The target was a DUF1801 domain-containing protein from a Chloroflexota bacterium.

Target sequence: MSDPVGEAVGDLAVELAEAIEGVASSLDPRPSRGSSDGATVWSIGGSPIASLFAASASFRVGPEIGAAARNTPDAAASPLGRDWVAFSPPRLDGHALDRLVAWFGAAYRRAR

Starting nanobody (VHH), numbered sequentially along the chain: EVQLVESGGGLVQAGGSLRLSCVASGITVGSHYLAWYRQPPGNERDWVATIFRESIKYADSVKGRFTVSRDNAKNTLYLQMNSLEPEDTATYYCWDPFYGIWGQGTLVTVSS

Computed backbone of the complex, before any changes:
């Protein structure tokens, strides 16, 4: 049995999901994972804090961090609102991982 | 309270080796995203390496020369630096992106 040596398109979305869930699984309280409108959503007490659609991850970091974060490479305004930052790195290298973990941490602390 | 304390810096001749330590408190090193950064004199901090669970990533400039490891019993992250070059001269920091916490740094000077 052989697996195809795949192109990177779906792989990045999987990598992002695994990174977010890897961080989430180490937290107490652990964010719950669900689905909404084609996105994977992580929540605390029913309140969404992170959302992944395709290879774009959004984090609910609040309006001040959200505004500042838009000046960061691969970050943009999120369709989820002003208190969210959308992050779409072309690959998940060490810089991208640090930003992902930092923004998830900010969102988690805000919601907790 | 999360704290990170680096040690092990010093003066070393080119071609030499040095091992840095980052002792953590308030987090468990084995289950947490941690990174090494360095700041050369007069420059911005540059990413060196990241560790999370079984995944380790390195900057291209240090691959094959630097190795990250940890000792979970001592809650300590290590950076083993071999084949040091003058360009490796910097203050080295341990970084927790989830909490936004830097250590105080440890200075490494590589002389030719």

All structures and binding outcomes described here were computed predictions, not measurements.

## Mutant 1: P97->V

In the starting design, which was the first template, P97 of the binder's CDR3 rested against target D98, V101 and A102. Replacing it with valine lowered predicted affinity, and the template was kept. The mutant could not be placed reliably on the target, so its contacts were unknown. Proline restricts the backbone and may have held the loop in a useful shape.

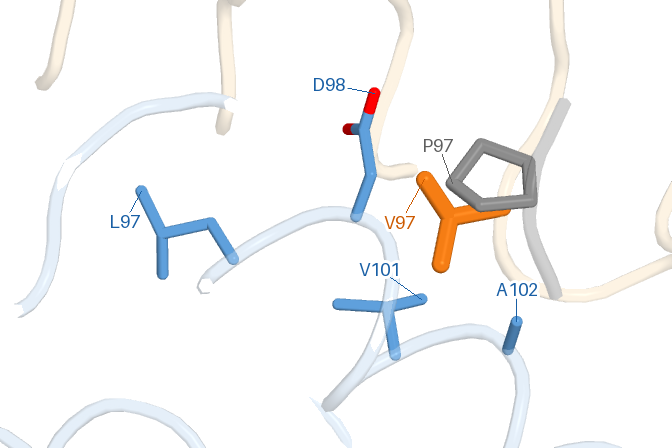
P97->V laid onto the template's pose, with the old side chain gray, the new one orange, and target L97, D98, V101 and A102 blue. Dashes in these pictures mark polar contacts in a single prediction; some don't hold up in repeat predictions, and the text doesn't count them.

## Mutant 2: R53->P + F98->M

R53 in CDR2 hydrogen-bonded to target S25. F98 in CDR3 lay among target V23, L27, V101, G105 and Y108, with a backbone hydrogen bond to R109. Predicted affinity was about the same, and the template stayed. P53 only grazed target G22 and S25, and binder F52 lost target G22. M98 kept all of phenylalanine's partners except Y108, suggesting that another sizeable hydrophobic side chain could fill this patch.

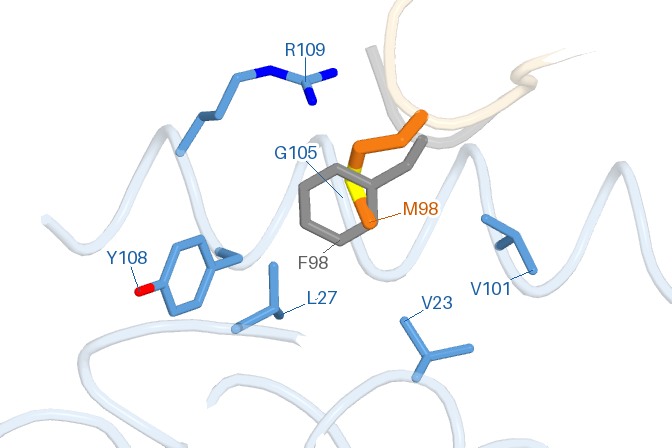
F98->M among target V23, L27, V101, G105, Y108 and R109.

## Mutant 3: R53->S

This time R53, the binder's link to target S25, was replaced alone. Predicted affinity hardly moved, and serine was not adopted. S53 made no lasting contact, so the arginine's hydrogen bond appeared dispensable, as bonds that water can replace often are.

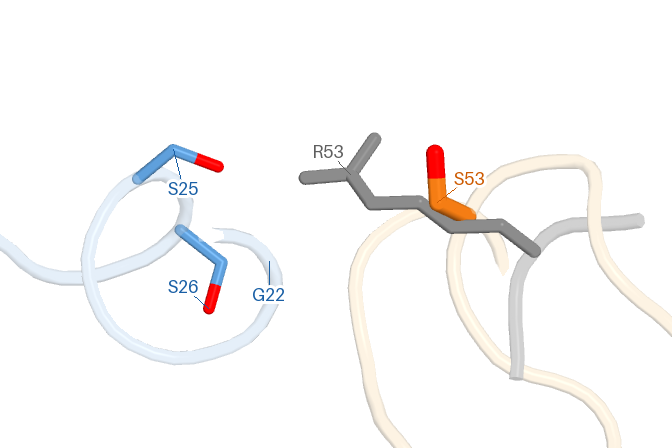
R53->S near target G22, S25 and S26.

## Mutant 4: R53->Q + G100->D

R53 still bonded to target S25, while G100 in CDR3 had no regular partner. With both replaced, predicted affinity was far higher, and this mutant became the template.

Q53 made no stable contact, and D100 only brushed target R109. Elsewhere, binder T50 gained a hydrogen bond to target D98, binder W95 met target A102, and binder K57 shifted from target L97 to G94. Attraction between aspartate and arginine was a plausible contributor, although this pair alone could not assign credit.

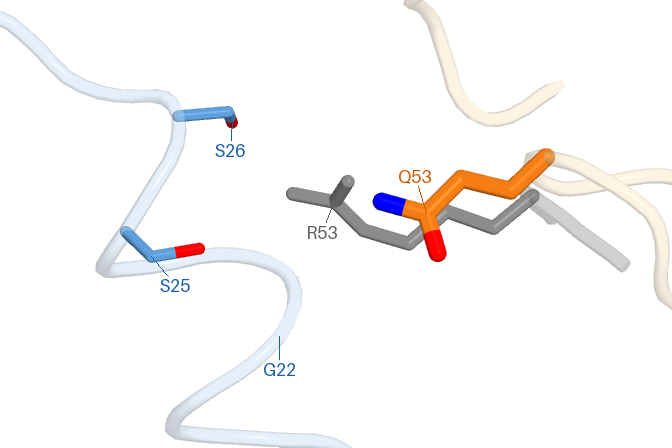
R53->Q near target G22, S25 and S26.

## Mutant 5: K57->D + Y99->W

K57 in CDR2 lay against target D93 and G94, and Y99 in CDR3 scarcely reached target R109. The pair of replacements was expected to help, and both entered the template.

D57 touched target G94 and hydrogen-bonded to its backbone, while W99 lay against target R109 and R112. Binder T50 also reached G94, and binder Y33 traded its contacts with target D98 for V23. Either replacement could have mattered: aspartate suits exposed backbone amides at the start of a helix, and tryptophan offers arginines a broad aromatic face.

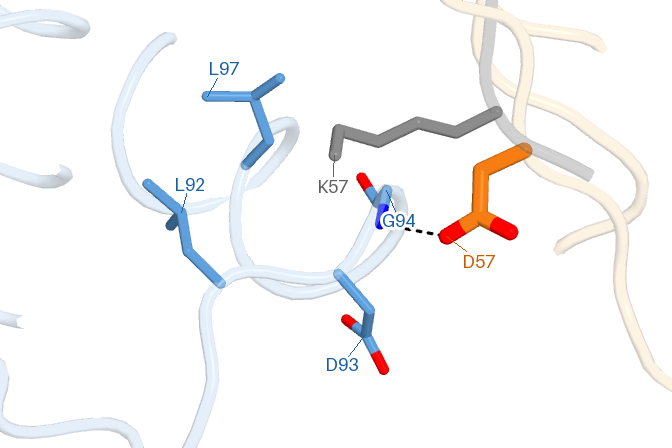
K57->D beside target L92, D93, G94 and L97.

## Mutant 6: D100->G

Binder D100, in only glancing contact with target R109, was returned to glycine. Predicted affinity was far lower, so the template kept aspartate.

G100 also grazed R109. Binder W47 lost target H95, binder T50 lost its hydrogen bond to the target's G94 backbone, and binder Y33 moved from target V23 back to D98. This single replacement showed that D100 mattered more than its contacts suggested, perhaps through longer-range charge attraction or because glycine loosened CDR3.

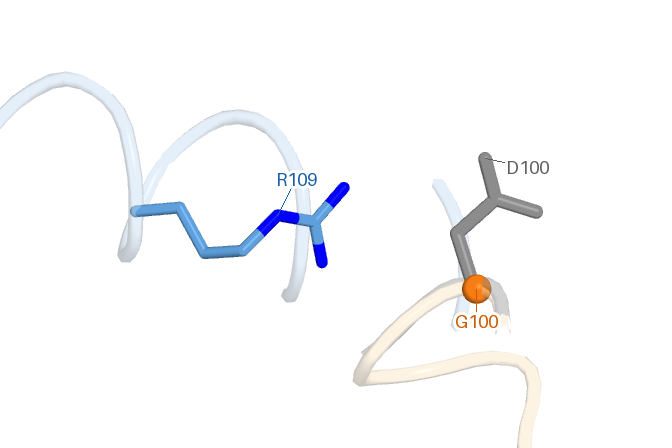
D100->G beside target R109.

## Mutant 7: H32->L

H32 in CDR1 had no consistent contact with the target. Leucine raised predicted affinity and was carried into the template. L32 had no regular partner either, but its neighbor Y33 left target V23, settled against D98, and gained hydrogen bonds to D98 and the L97 backbone. The benefit was probably indirect, arising from how CDR1 sat.

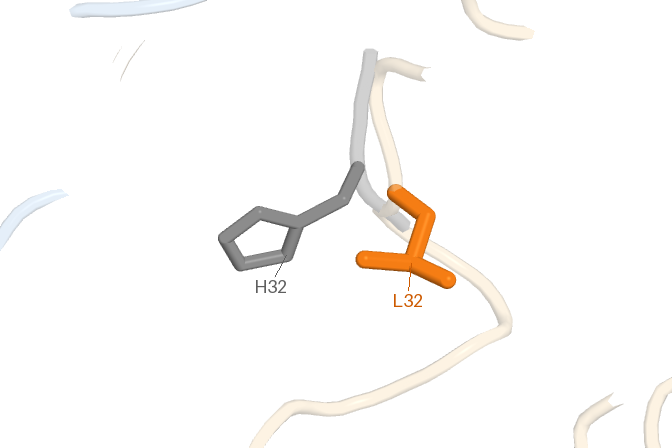
H32->L, with no target residue close enough to be drawn.

## Mutant 8: D57->N + W99->Y

Binder D57 touched target G94 and bonded to its backbone, and binder W99 now covered target Y108, R109 and R112. Together these replacements were expected to hurt badly, and neither was kept.

N57 stayed against G94 without the hydrogen bond, and Y99 only skimmed R109. New contacts from binder F52 to target A19 and binder W95 to target D98 evidently did not compensate. Losing the charge, the larger ring or both could have explained the drop.

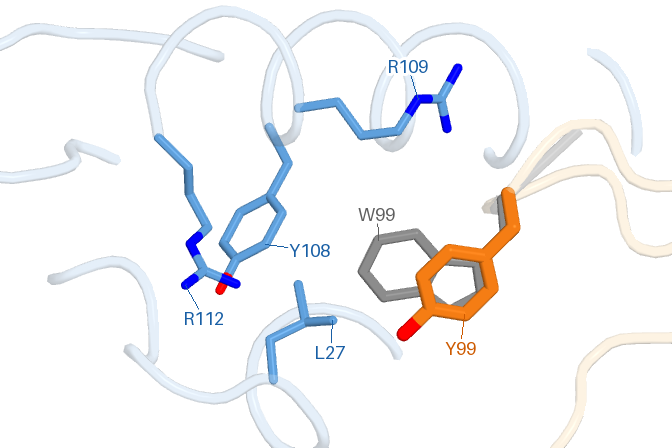
W99->Y near target L27, Y108, R109 and R112.

## Mutant 9: D57->G + D100->K

These replacements removed the binder aspartates that bonded to target G94 and grazed target R109, respectively. Predicted affinity fell steeply, leaving the template unchanged. No dependable bound arrangement emerged. Glycine had no side chain to accept a hydrogen bond, and lysine might have been repelled by R109, but their effects could not be separated.

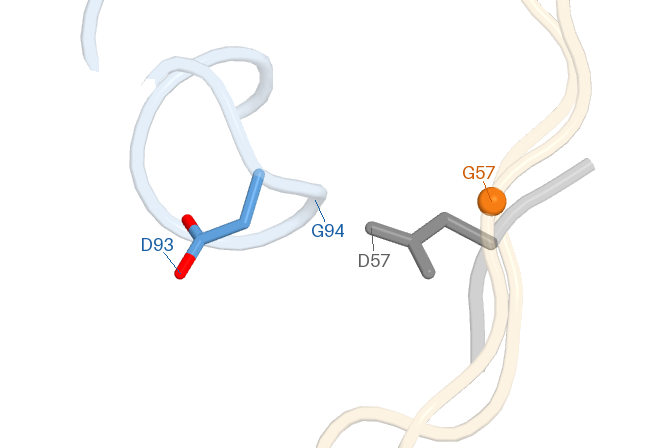
D57->G near target D93 and G94.

## Mutant 10: Y33->T + W99->Y

Y33 in CDR1 touched target L97, D98 and V101, hydrogen-bonding to the L97 and D98 backbone and the D98 side chain. Binder W99 lay against target Y108, R109 and R112. Predicted affinity came out roughly level, and the template stood.

T33 kept only V101, and Y99 had just a faint contact with R109. Binder F52 gained target A19 and V101, binder W95 gained target D98, and binder F98 lost target F104. Either both large rings were dispensable, or a smaller residue at 33 offset the loss of tryptophan.

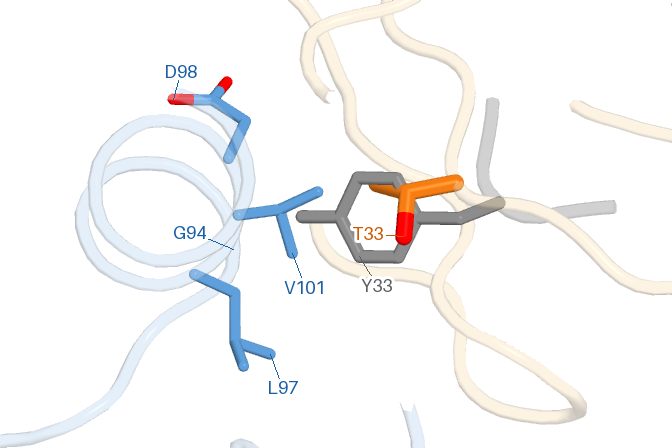
Y33->T near target G94, L97, D98 and V101.

## Mutant 11: Y33->E

The same binder tyrosine, against target L97, D98 and V101, was next replaced alone with glutamate. This was expected to hurt greatly and was discarded. The mutant's position was too uncertain to give contacts. A negative charge probably fitted poorly beside an aspartate and hydrophobic side chains.

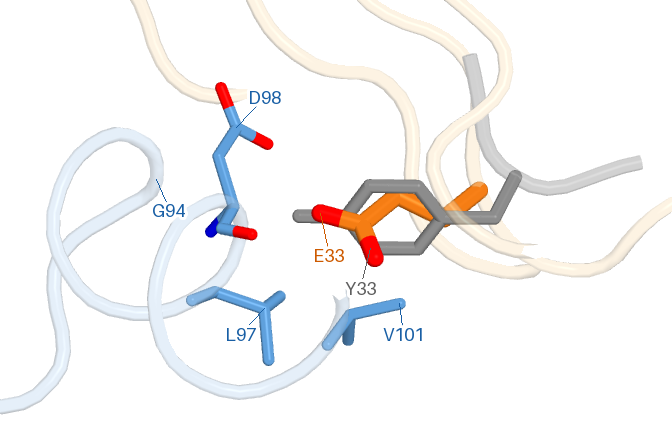
Y33->E laid onto the template's pose, with target G94, L97, D98 and V101.

## Mutant 12: D57->K

Binder D57, hydrogen-bonded to the target's G94 backbone, went back to lysine. Predicted affinity was lower, and aspartate stayed. K57 still touched G94 but lacked the bond, and binder T50 lost both its packing and its hydrogen bond there. Tested alone, this replacement supported a role for aspartate in seating CDR2 at the start of the target helix.

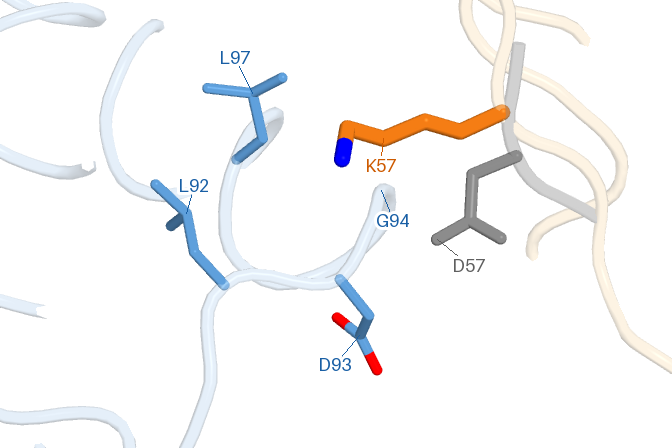
D57->K beside target L92, D93, G94 and L97.

## Mutant 13: F52->Y + F98->A

F52 in CDR2 touched target V23 and L97, while binder F98 nestled among target V23, L27, V101, F104, G105 and Y108. The mutant had far lower predicted affinity and was set aside. Y52 retained only L97, and A98 kept only the backbone hydrogen bond to target R109. Emptying the hydrophobic patch seemed the likeliest cause, though the added hydroxyl at 52 may have contributed.

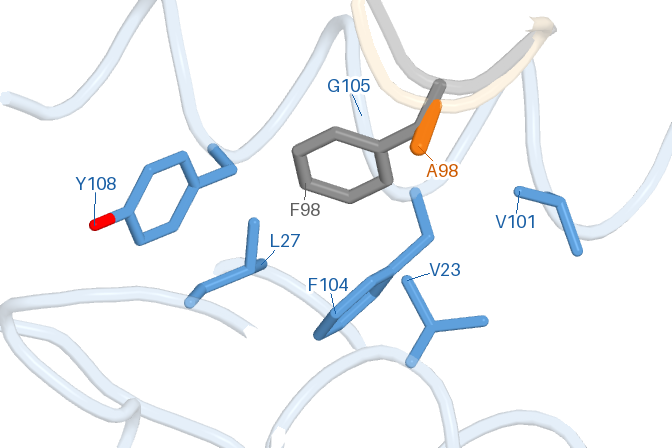
F98->A among target V23, L27, V101, F104, G105 and Y108.

## Mutant 14: L32->H + Y33->G

In CDR1, L32 had no regular target partner, whereas Y33 touched target L97, D98 and V101 and hydrogen-bonded to L97 and D98. Predicted affinity was higher with the pair replaced, making this mutant the template.

G33 made no lasting contact, but H32 now reached target V23. Binder F52 gained target A19 and V101 and binder W95 gained target D98, although binder W99 lost target Y108. Removing the bulky tyrosine may have let its neighbors close in. Leucine had beaten histidine when Y33 was present, so the preference at 32 possibly depended on position 33.

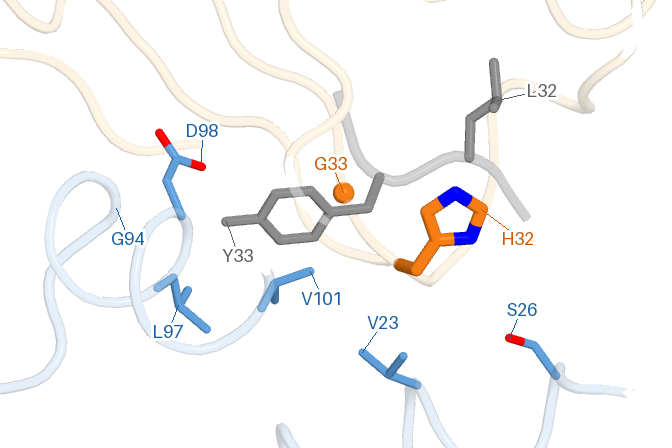
L32->H + Y33->G with target V23, S26, G94, L97, D98 and V101.

## Mutant 15: P97->Y

Binder P97 still sat against target D98, V101 and A102. Tyrosine in its place was expected to hurt severely, and proline was retained. As with valine, no trustworthy placement resulted. The loop may have needed proline's constraint, and the large ring may also have crowded the target helix.

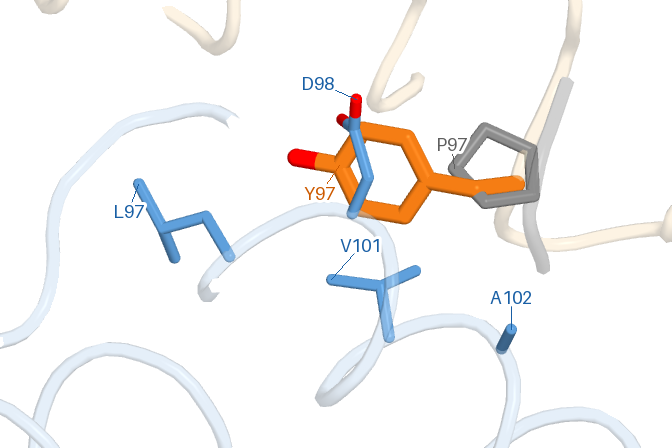
P97->Y laid onto the template's pose, with target L97, D98, V101 and A102.

## Mutant 16: W95->V + F98->T

In CDR3, W95 touched target D98 and A102, and F98 filled the patch around target V23, L27 and V101. Predicted affinity dropped sharply, and the template was kept. The binder adopted a different pose, with V95 making no consistent contact and T98 against target R109 and R110. Losing both aromatic side chains probably removed much of the packing that had fixed its position.

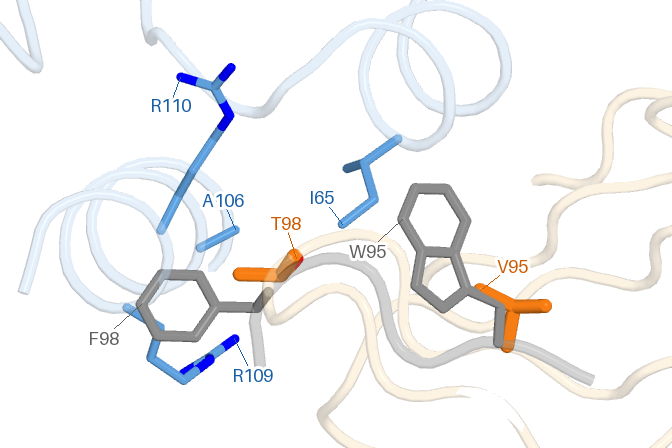
W95->V + F98->T, with the old binder laid onto the new pose near target I65, A106, R109 and R110.

## Mutant 17: D57->P + F98->Y

Binder D57 bonded to target G94 despite the nearby negative charge of target D93, and binder F98 occupied its hydrophobic patch. Far lower predicted affinity ruled this pair out.

P57 touched G94 without the hydrogen bond. Y98 kept target V23, L27, G105 and the backbone bond to R109 but lost V101, F104 and Y108, while binder W99 lost target R112. The missing bond, a hydroxyl in nonpolar surroundings or both may have been responsible.

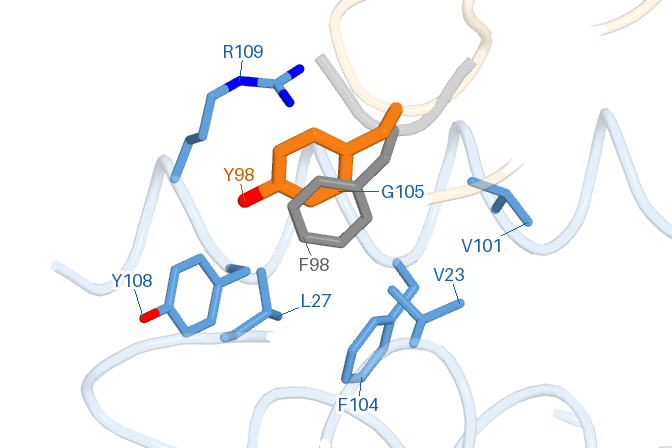
F98->Y with target V23, L27, V101, F104, G105, Y108 and R109.

## Mutant 18: H32->L + A35->I

In CDR1, H32 rested on target V23, and A35 just reached target D98. These replacements were expected to hurt substantially and were not carried forward. L32 kept V23 and I35 pressed against D98, but framework Y37 lost its packing with target H95 and D98 and its hydrogen bond to D98. The bulkier isoleucine may have displaced Y37, although it was not tested alone.

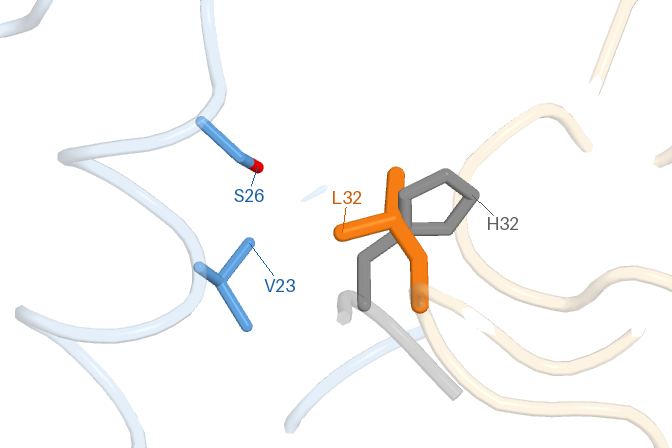
H32->L near target V23 and S26.

## Mutant 19: H32->D + P97->A

Binder H32 touched target V23, and binder P97 touched target D98, V101 and A102. Predicted affinity was much lower, so the template remained.

D32 lost V23, whereas A97 kept proline's partners. Binder Y37 no longer packed against target H95 and D98, and binder W99 lost target R112, though binder W47 gained a hydrogen bond to target D98. A charge beside valine and a more flexible CDR3 were both plausible causes.

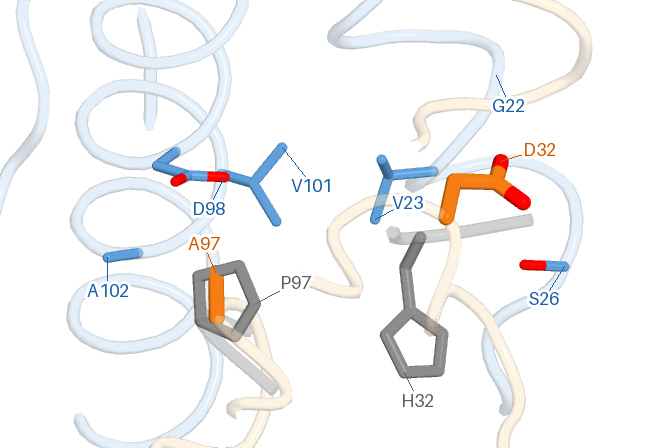
H32->D + P97->A with target G22, V23, S26, D98, V101 and A102.

## What the predictions favored

The best design was mutant 14, with far higher predicted affinity than the start. Its net replacements were Y33->G + R53->Q + K57->D + Y99->W + G100->D.

Final sequence: EVQLVESGGGLVQAGGSLRLSCVASGITVGSHGLAWYRQPPGNERDWVATIFQESIDYADSVKGRFTVSRDNAKNTLYLQMNSLEPEDTATYYCWDPFWDIWGQGTLVTVSS

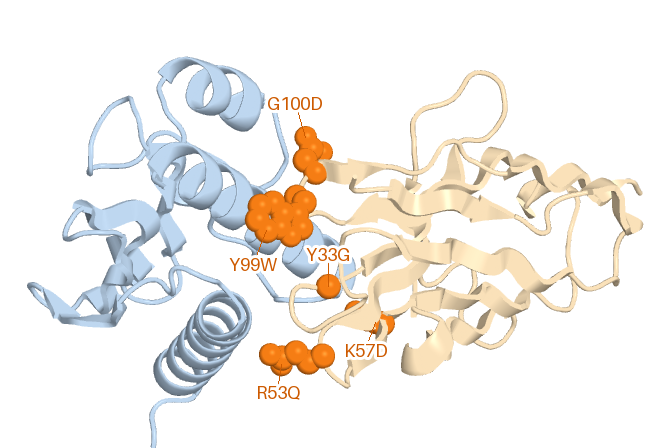
The final complex, with the target pale blue, the binder pale orange, and side chains that differ from the start as orange spheres.

The predictions favored a CDR3 with a large nonpolar side chain at 98, filling the patch formed by target V23, L27, V101, F104, G105 and Y108. Phenylalanine served, and methionine appeared tolerable. Beside it, binder P97 and W95 lay along the target helix at D98 and A102, and binder W99 met target R109 and R112, though neither tryptophan was tested alone. Aspartate was strongly preferred to glycine at binder 100, near R109.

At the start of that helix, they favored aspartate at binder 57, bonded to the target's G94 backbone. Binder Y37, W47 and T50, never varied, between them engaged target G94, H95 and D98. Binder H32 with G33 went with broader hydrophobic packing by F52, while position 53 appeared permissive.

The predictions argued against valine or tyrosine at binder 97, glutamate at 33 and lysine at 57. Less certainly, because the evidence came from paired replacements, they also disfavored small or hydroxyl-bearing residues at 98, added bulk at 35, a negative charge at 32 and a positive charge at 100.